The target was the membrane-bound lysozyme-inhibitor of c-type lysozyme from Alphaproteobacteria.

Target sequence: MTMKAMLLMALLPASAAIADETEYLCTSEINGEIIQIFQDADRSEARLVVQNTEGAASVAHGLDGVTFIHIKTDEVWTLALHFPTMTYELSTHGATSIEDHGHCTKRG

Starting nanobody, numbered sequentially along the chain: QVQLVESGGGLVQAGGSLRLSCAASGFTFSLAFMAWFRRAPGKEREFVAAIVLGHGMTFYTDSVKGRFTISRDHAKNTVSLQMNSLRPEDTAVYYCATYSGYLDRMYWGQGTRVTVSA

Modelled complex:
Amino acid sequence: MTMKAMLLMALLPASAAIADETEYLCTSEINGEIIQIFQDADRSEARLVVQNTEGAASVAHGLDGVTFIHIKTDEVWTLALHFPTMTYELSTHGATSIEDHGHCTKRG
Amino acid sequence: QVQLVESGGGLVQAGGSLRLSCAASGFTFSLAFMAWFRRAPGKEREFVAAIVLGHGMTFYTDSVKGRFTISRDHAKNTVSLQMNSLRPEDTAVYYCATYSGYLDRMYWGQGTRVTVSA
Repeated sequence: MTMKAMLLMALLPASAAIADETEYLCTSEINGEIIQIFQDADRSEARLVVQNTEGAASVAHGLDGVTFIHIKTDEVWTLALHFPTMTYELSTHGATSIEDHGHCTKRG
Repeated sequence: QVQLVESGGGLVQAGGSLRLSCAASGFTFSLAFMAWFRRAPGKEREFVAAIVLGHGMTFYTDSVKGRFTISRDHAKNTVSLQMNSLRPEDTAVYYCATYSGYLDRMYWGQGTRVTVSA
């Protein structure tokens, strides 16, 4: 049985280990909109919450910060967070072409 | 020295197929995703498809679901877009795109033209 049924799944979403998320609370300097970012403990994945809508994001690491990349059906969002200044720049590409910027605070 | 090179565009009749390829070179950082966008005559550039390079998840705009397939060749750092059941409204210049965390910006190829005749 063991040799013929041996299948290891590395991904166990319902039984994930306890991990500390890092939260960033970002506020747009253009319109005051709030963006919450919850980055997981291994720093590879995140979720963005904007206007009560949550979306998954991938993380691209840079020299002095990270970029959260959220891919939607009709557009790609890139939200670059610069750690030394705690500022962000958001760009959208596709159905919309919007640029936004502001400040973030780290919470936890 | 980041470069994206598209290939595979051309003229095809409605109902036909084309396969686009995008080769990425000059990246010294891990890429988060690779994507295809298109610009039809007189229109804004729109998202077509993407693949997240870490875990291979794919995304498609609604008008191409079931007809287009994005895939990755890990060995050659290339991404392909198989386009089946082509329609005249798929006529556009198709652009390959990626993101670099180092420069905090999107990188775009020069585009490859696809023309679908009725």

All structures and changes in binding described here were computed, not measured.

The first mutant carried M106N in the binder's CDR3, where methionine had packed against target H93. In this variant, the bond with the target was predicted to be far weaker than in the starting design, which remained the current lead. No reliable binding pose emerged. Asparagine, being shorter and more polar, probably could not cover the histidine ring as methionine had.

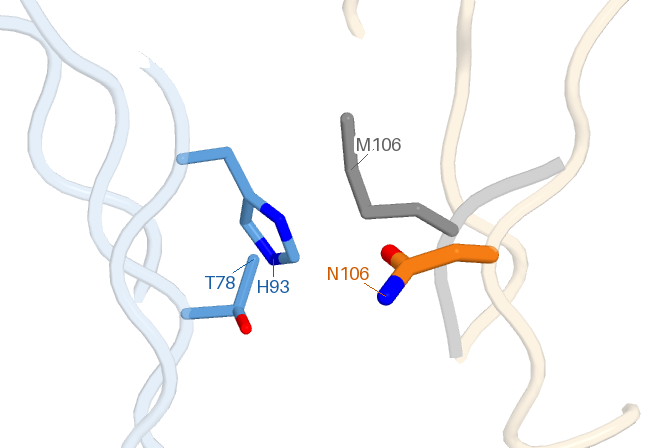
M106N overlaid on the earlier design's pose, with the old side chain in gray, the new one in orange, and target T78 and H93 in blue. Here and below, any dashes link polar atoms that lie close in one sampled model; only those that persist from model to model count as bonds in the text.

Y99S replaced a CDR3 tyrosine that hydrogen-bonded to target T67 and lay against both T67 and T78. On this substitution, predicted binding suffered badly. The binder could not be placed with confidence. Serine kept a hydroxyl, but presumably lacked the reach to use it and the ring to cover the threonines.

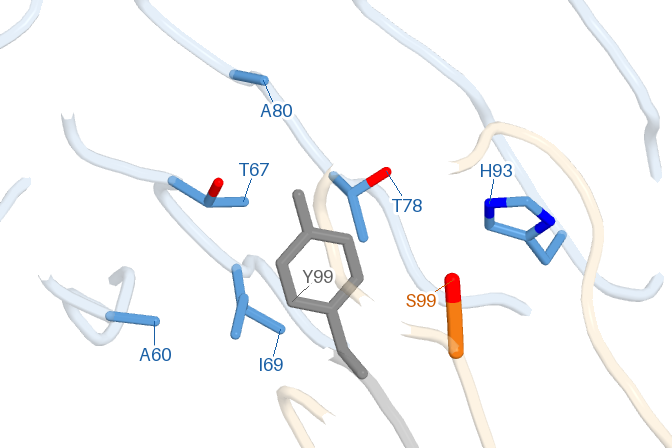
Y99S beside target T67, I69 and T78.

H55N and M57K were made together in CDR2. H55 had hydrogen-bonded to target E45, while M57 had no consistent partner. The pair seemed to help predicted binding, and this mutant became the current lead. N55 only grazed E45, and K57 made no lasting contact. The contacts did not explain the gain, and neither substitution could be credited alone, but the hydrogen bond to E45 appeared dispensable.

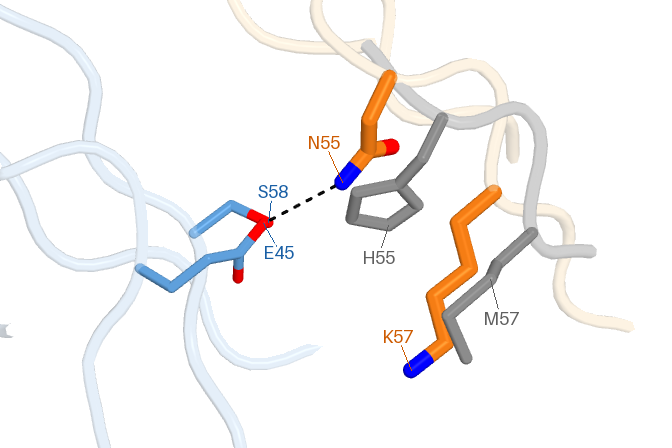
H55N and M57K with target E45 and S58.

M106L put leucine in place of the CDR3 methionine resting on target H93. With it in place, the binder was predicted to bind much worse than the current lead. The model settled on no dependable complex. Since leucine and asparagine had both fared poorly, hydrophobicity alone seemed insufficient, and methionine's long, flexible, sulfur-bearing chain may have been what suited the histidine.

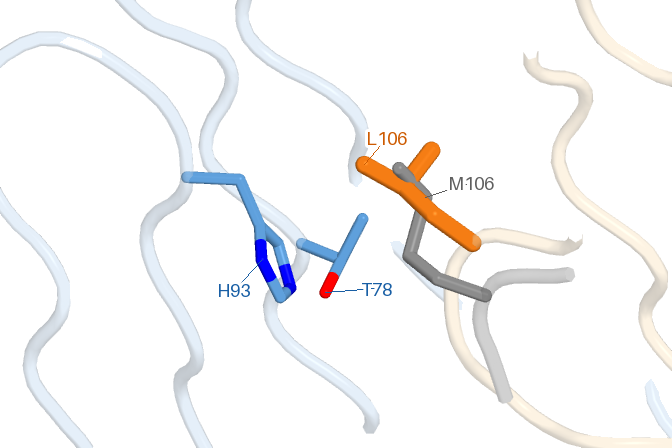
M106L near target T78 and H93.

F33Y added a hydroxyl to the CDR1 ring that sat against target I69, I71 and V76. The mutant bound the target far worse, by prediction. Its position on the target was uncertain. The hydroxyl would probably have been buried among aliphatic side chains, giving up water without gaining a hydrogen-bonding partner.

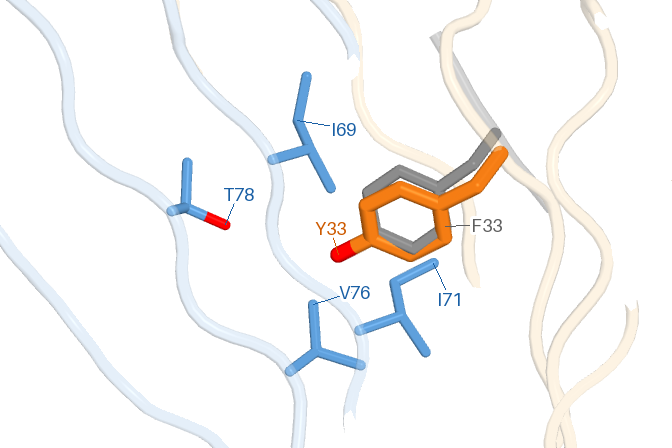
F33Y among target I69, I71, V76 and T78.

G101W changed a CDR3 glycine that lightly brushed target A60, H61, G62 and T67. Modelled binding under G101W was severely impaired. No trustworthy pose was obtained. The loop may have passed too close to the target to admit an indole, or it may have needed a backbone shape that glycine adopts most easily.

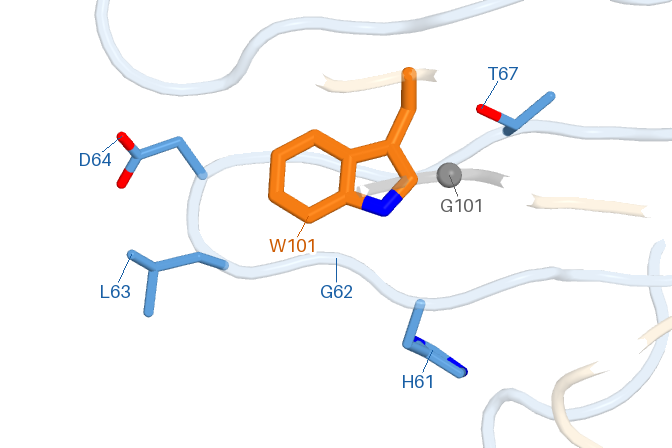
G101W with target H61, G62, L63, D64 and T67.

L103D placed an acid in CDR3 where leucine had made no persistent contact with the target. In this variant, the computed association was stronger than in the current lead, and L103D was carried forward with H55N and M57K. D103 had no regular partner either, so the contacts offered no explanation. Replacing a possibly exposed hydrophobic group with a charge might have favored the loop's bound shape.

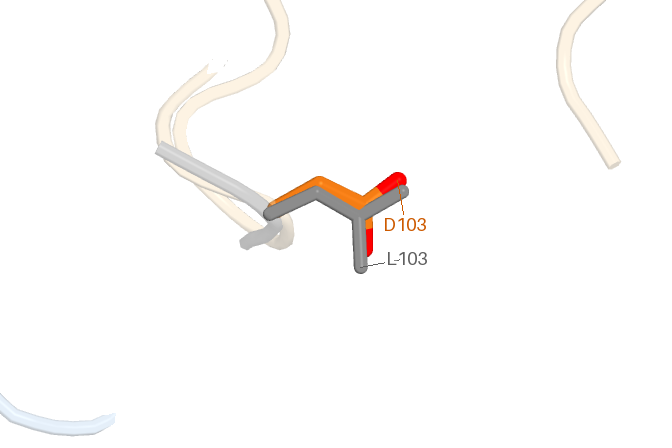
L103D, with no target residue near enough to be drawn.

The next mutant combined F59W in CDR2 with M106N in CDR3. F59 had leaned on target I71, and M106 on target H93. As for this pair, predicted binding suffered heavily. The complex was too uncertain to assign contacts. M106N had been very damaging alone and could have accounted for the whole loss, leaving the effect of W59 unknown.

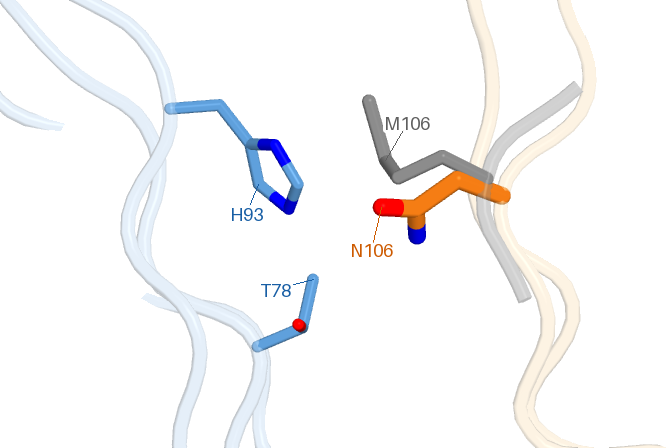
M106N from the double mutant, overlaid on the earlier pose beside target T78 and H93.

A32S and F33Y altered neighboring CDR1 residues. A32 had skimmed target A60 and I69, and F33 had covered target I69, I71 and V76. Together they seemed to hurt modelled binding greatly. No convincing arrangement of the chains was found. S32 did not rescue the tyrosine, whose hydroxyl remained the likeliest problem, and the serine's own effect could not be separated.

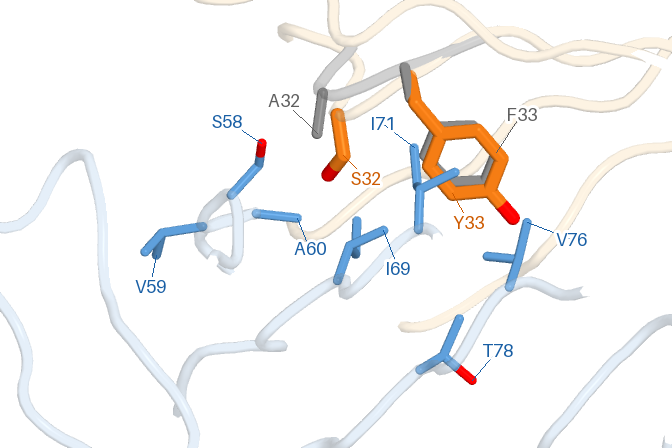
A32S and F33Y superimposed on the earlier pose, with target A60, I69, I71 and V76.

M106L was tried on the current lead, now carrying D103, again replacing the methionine against target H93. With leucine there, the binder was expected to hold the target much less well. Its pose was once more unresolved. The repeat suggested that the preference for methionine survived the nearby change in CDR3.

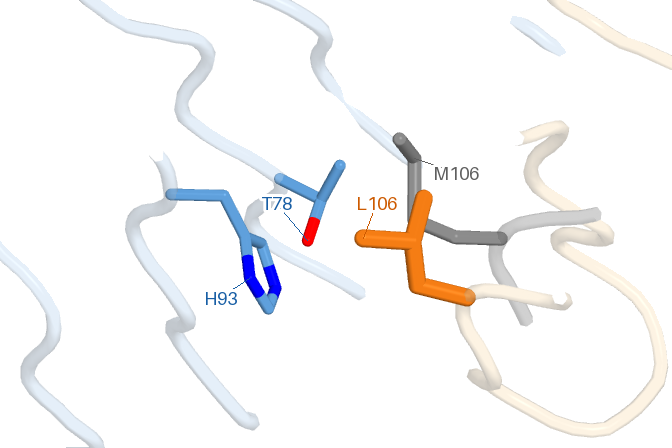
M106L shown with target T78 and H93.

G101F introduced a phenyl ring at the CDR3 glycine, which in the current lead just reached target H61 and G62. This mutant was predicted to bind far worse. It had no well-defined placement. As with tryptophan, crowding or the loss of glycine's backbone freedom was a reasonable explanation.

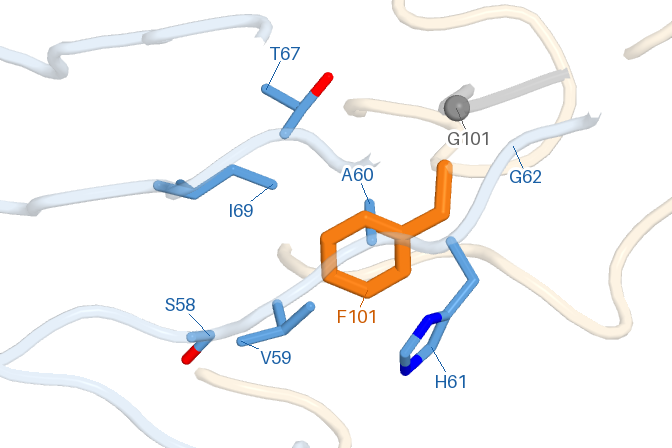
G101F laid onto the earlier pose near target A60, H61, G62 and T67.

G54D in CDR2 was paired with Y99W in CDR3. G54 had no stable target contact, whereas Y99 hydrogen-bonded to target T67 and packed against T67 and T78. Computed binding under the pair was sharply impaired. No pose could be trusted. Tryptophan's greater bulk and lack of a hydroxyl made it the likelier cause, although a cost from D54 could not be excluded.

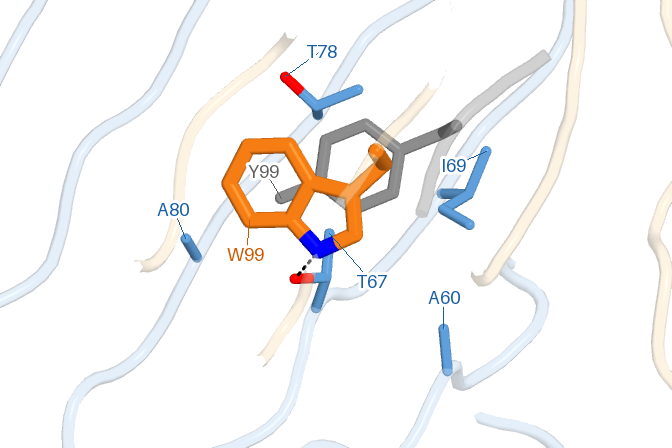
Y99W with target A60, T67, I69, T78 and A80.

Y99F removed only the hydroxyl from the CDR3 tyrosine that engaged target T67 and T78. In this variant, the predicted bond with the target was much weaker than in the current lead. F99 packed against target A60 and T67, but the hydrogen bond and the contact with T78 were gone. The hydroxyl therefore seemed important, perhaps both for bonding to T67 and for holding the ring in position.

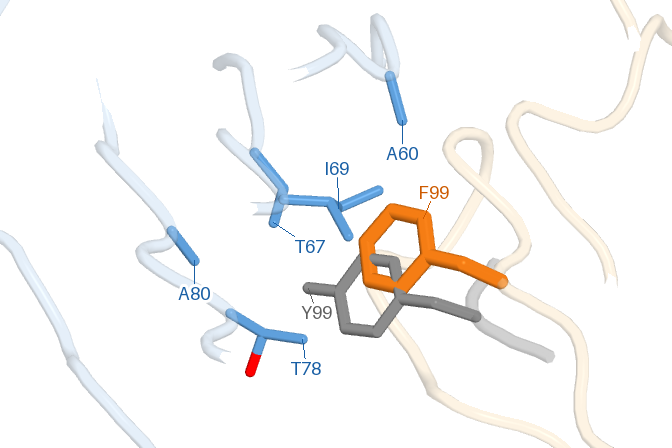
Y99F beside target A60, T67 and T78.

A32F and G101L enlarged small residues in CDR1 and CDR3. A32 had made glancing contact with target A60 and I69, and G101 with target H61 and G62. Here, modelled binding suffered greatly. F32 packed against A60 and I69, L101 against A60, and binder W108 against target H93. However, binder F33 and A50 both lost target I71, and Y99 lost its hydrogen bond to T67. The added bulk apparently shifted the binder, trading valuable contacts for poorer ones.

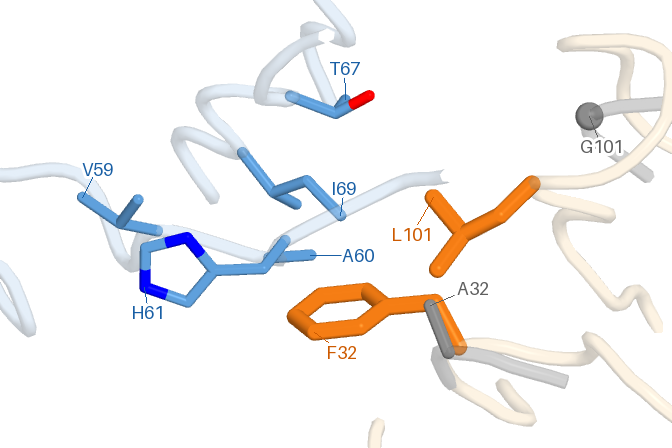
A32F and G101L, with the old binder laid onto the new pose near target A60, H61, T67 and I69.

Y99Q offered an amide in place of the CDR3 phenol that contacted target T67 and T78. The substitution seemed to hurt predicted binding severely. The model gave no secure pose. Glutamine could form hydrogen bonds, but probably lacked the reach and rigid packing surface of tyrosine.

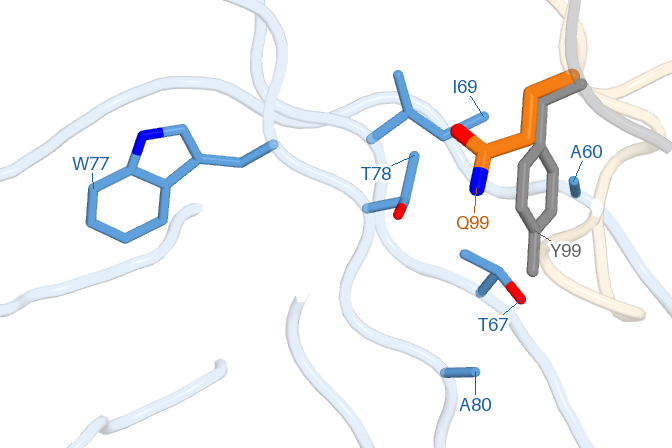
Y99Q overlaid on the earlier pose, with target T67, I69, T78 and A80.

F59S exchanged the CDR2 ring lying on target I71 for a small polar group. With serine in place, the binder was computed to bind far worse. Its docking was indeterminate. Binder F33, F47, A50 and F59 had all gathered around I71, and removing this ring plausibly opened that hydrophobic enclosure to water.

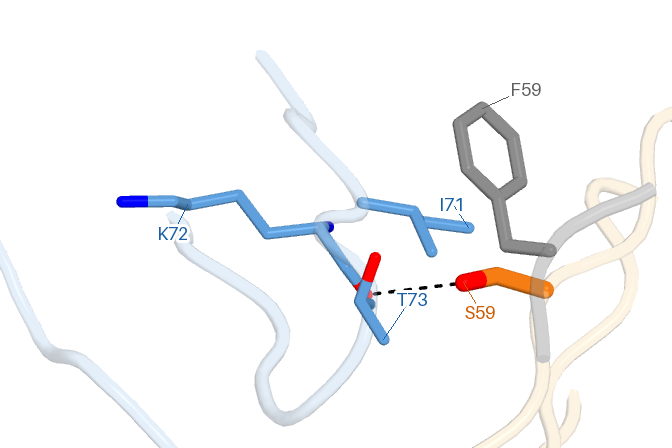
F59S next to target I71, K72 and T73.

A32F was next combined with G101H, at the CDR1 alanine bordering target A60 and I69 and the CDR3 glycine bordering target H61 and G62. The mutant bound much worse, according to the prediction. No firm set of contacts emerged. Neither substitution was isolated, but the result agreed with every other mutant that had put a larger residue at position 101.

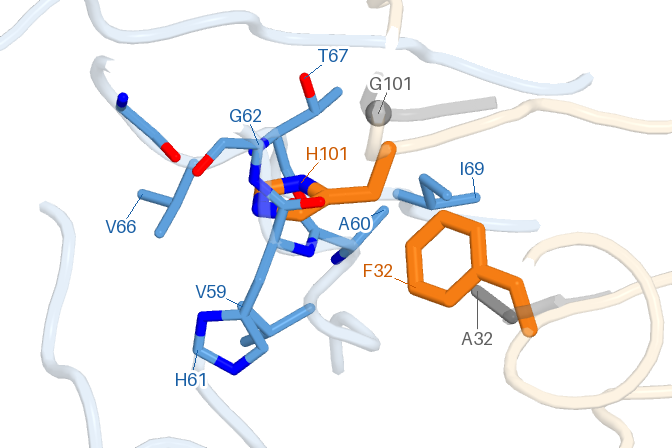
A32F and G101H superimposed on the earlier pose, with target A60, H61, G62 and I69.

Y99I set a branched aliphatic side chain in CDR3 where tyrosine had bonded to target T67 and rested against T78. Predicted binding under Y99I was strongly impaired. The binder found no reliable seat. Taken with the other substitutions here, this suggested that the site needed ring and hydroxyl together.

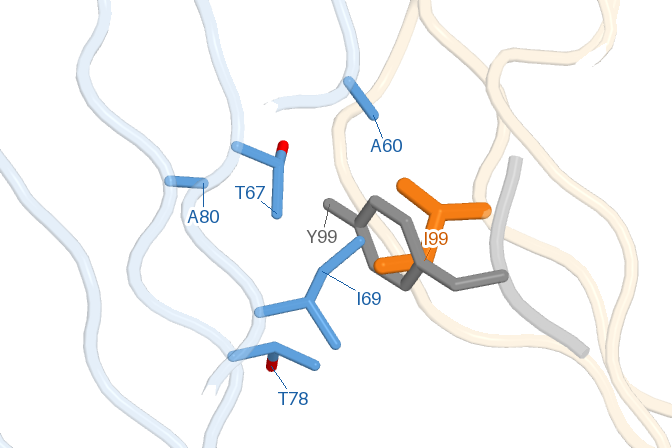
Y99I among target A60, T67, I69 and T78.

V52L lengthened a CDR2 side chain that had only faint contact with target S58 and I71. In this variant, the bond with the target was predicted to be stronger than in the current lead, and the substitution was kept. L52 packed against I71, and framework W108 gained contact with target H93. Leucine's extra reach probably filled space beside I71 without displacing the binder residues already there.

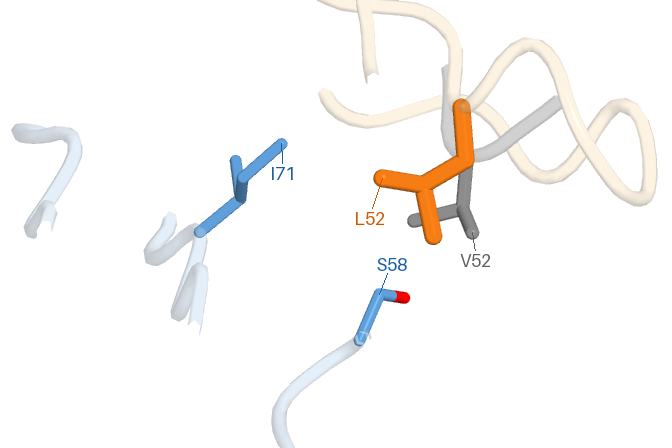
V52L with target S58 and I71.

The best design overall carried V52L, H55N, M57K and L103D, and was predicted to bind far better than the starting nanobody, with a confidently modelled interface.

Final sequence: QVQLVESGGGLVQAGGSLRLSCAASGFTFSLAFMAWFRRAPGKEREFVAAILLGNGKTFYTDSVKGRFTISRDHAKNTVSLQMNSLRPEDTAVYYCATYSGYDDRMYWGQGTRVTVSA

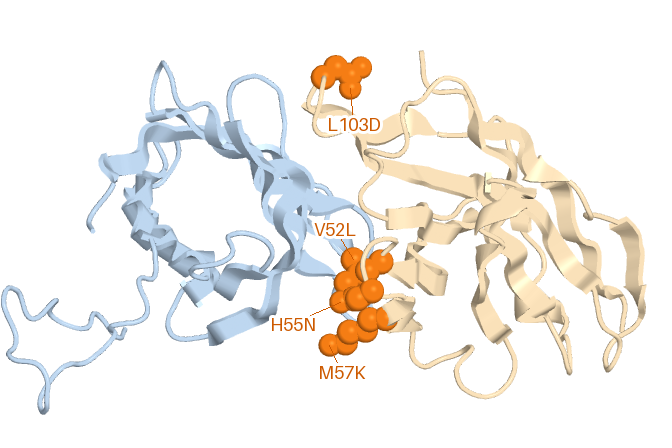
The whole final complex, with the target in pale blue, the binder in pale orange, and side chains that differ from the start as orange spheres.

The predictions favored a binder that covered the hydrophobic strand residues I69, I71 and V76 of the target with nonpolar side chains. Binder F33, F47, A50, L52 and F59 converged on I71, with leucine preferred to valine at 52, phenylalanine to tyrosine at 33, and phenylalanine to serine at 59. Target H93 was met by binder M106 and framework F37 and W108, and neither leucine nor asparagine could stand in for the methionine.

The favored polar anchor was tyrosine at binder position 99, its hydroxyl bonded to target T67 and its ring against T67 and T78. Binder T61 also hydrogen-bonded to the backbone of target T73, and binder D104 rested against target A80, though neither position was varied. Polar or charged residues were accommodated at binder positions 55, 57 and 103, which had little or no target contact.

The predictions argued against adding polarity around target I71, replacing binder Y99 or M106, and putting bulky residues in place of G101. Binder A32 was changed only alongside other substitutions, so the case for keeping it small was less certain. Added bulk was favored where it extended the packing around I71 and left the hydrogen bond to T67 intact.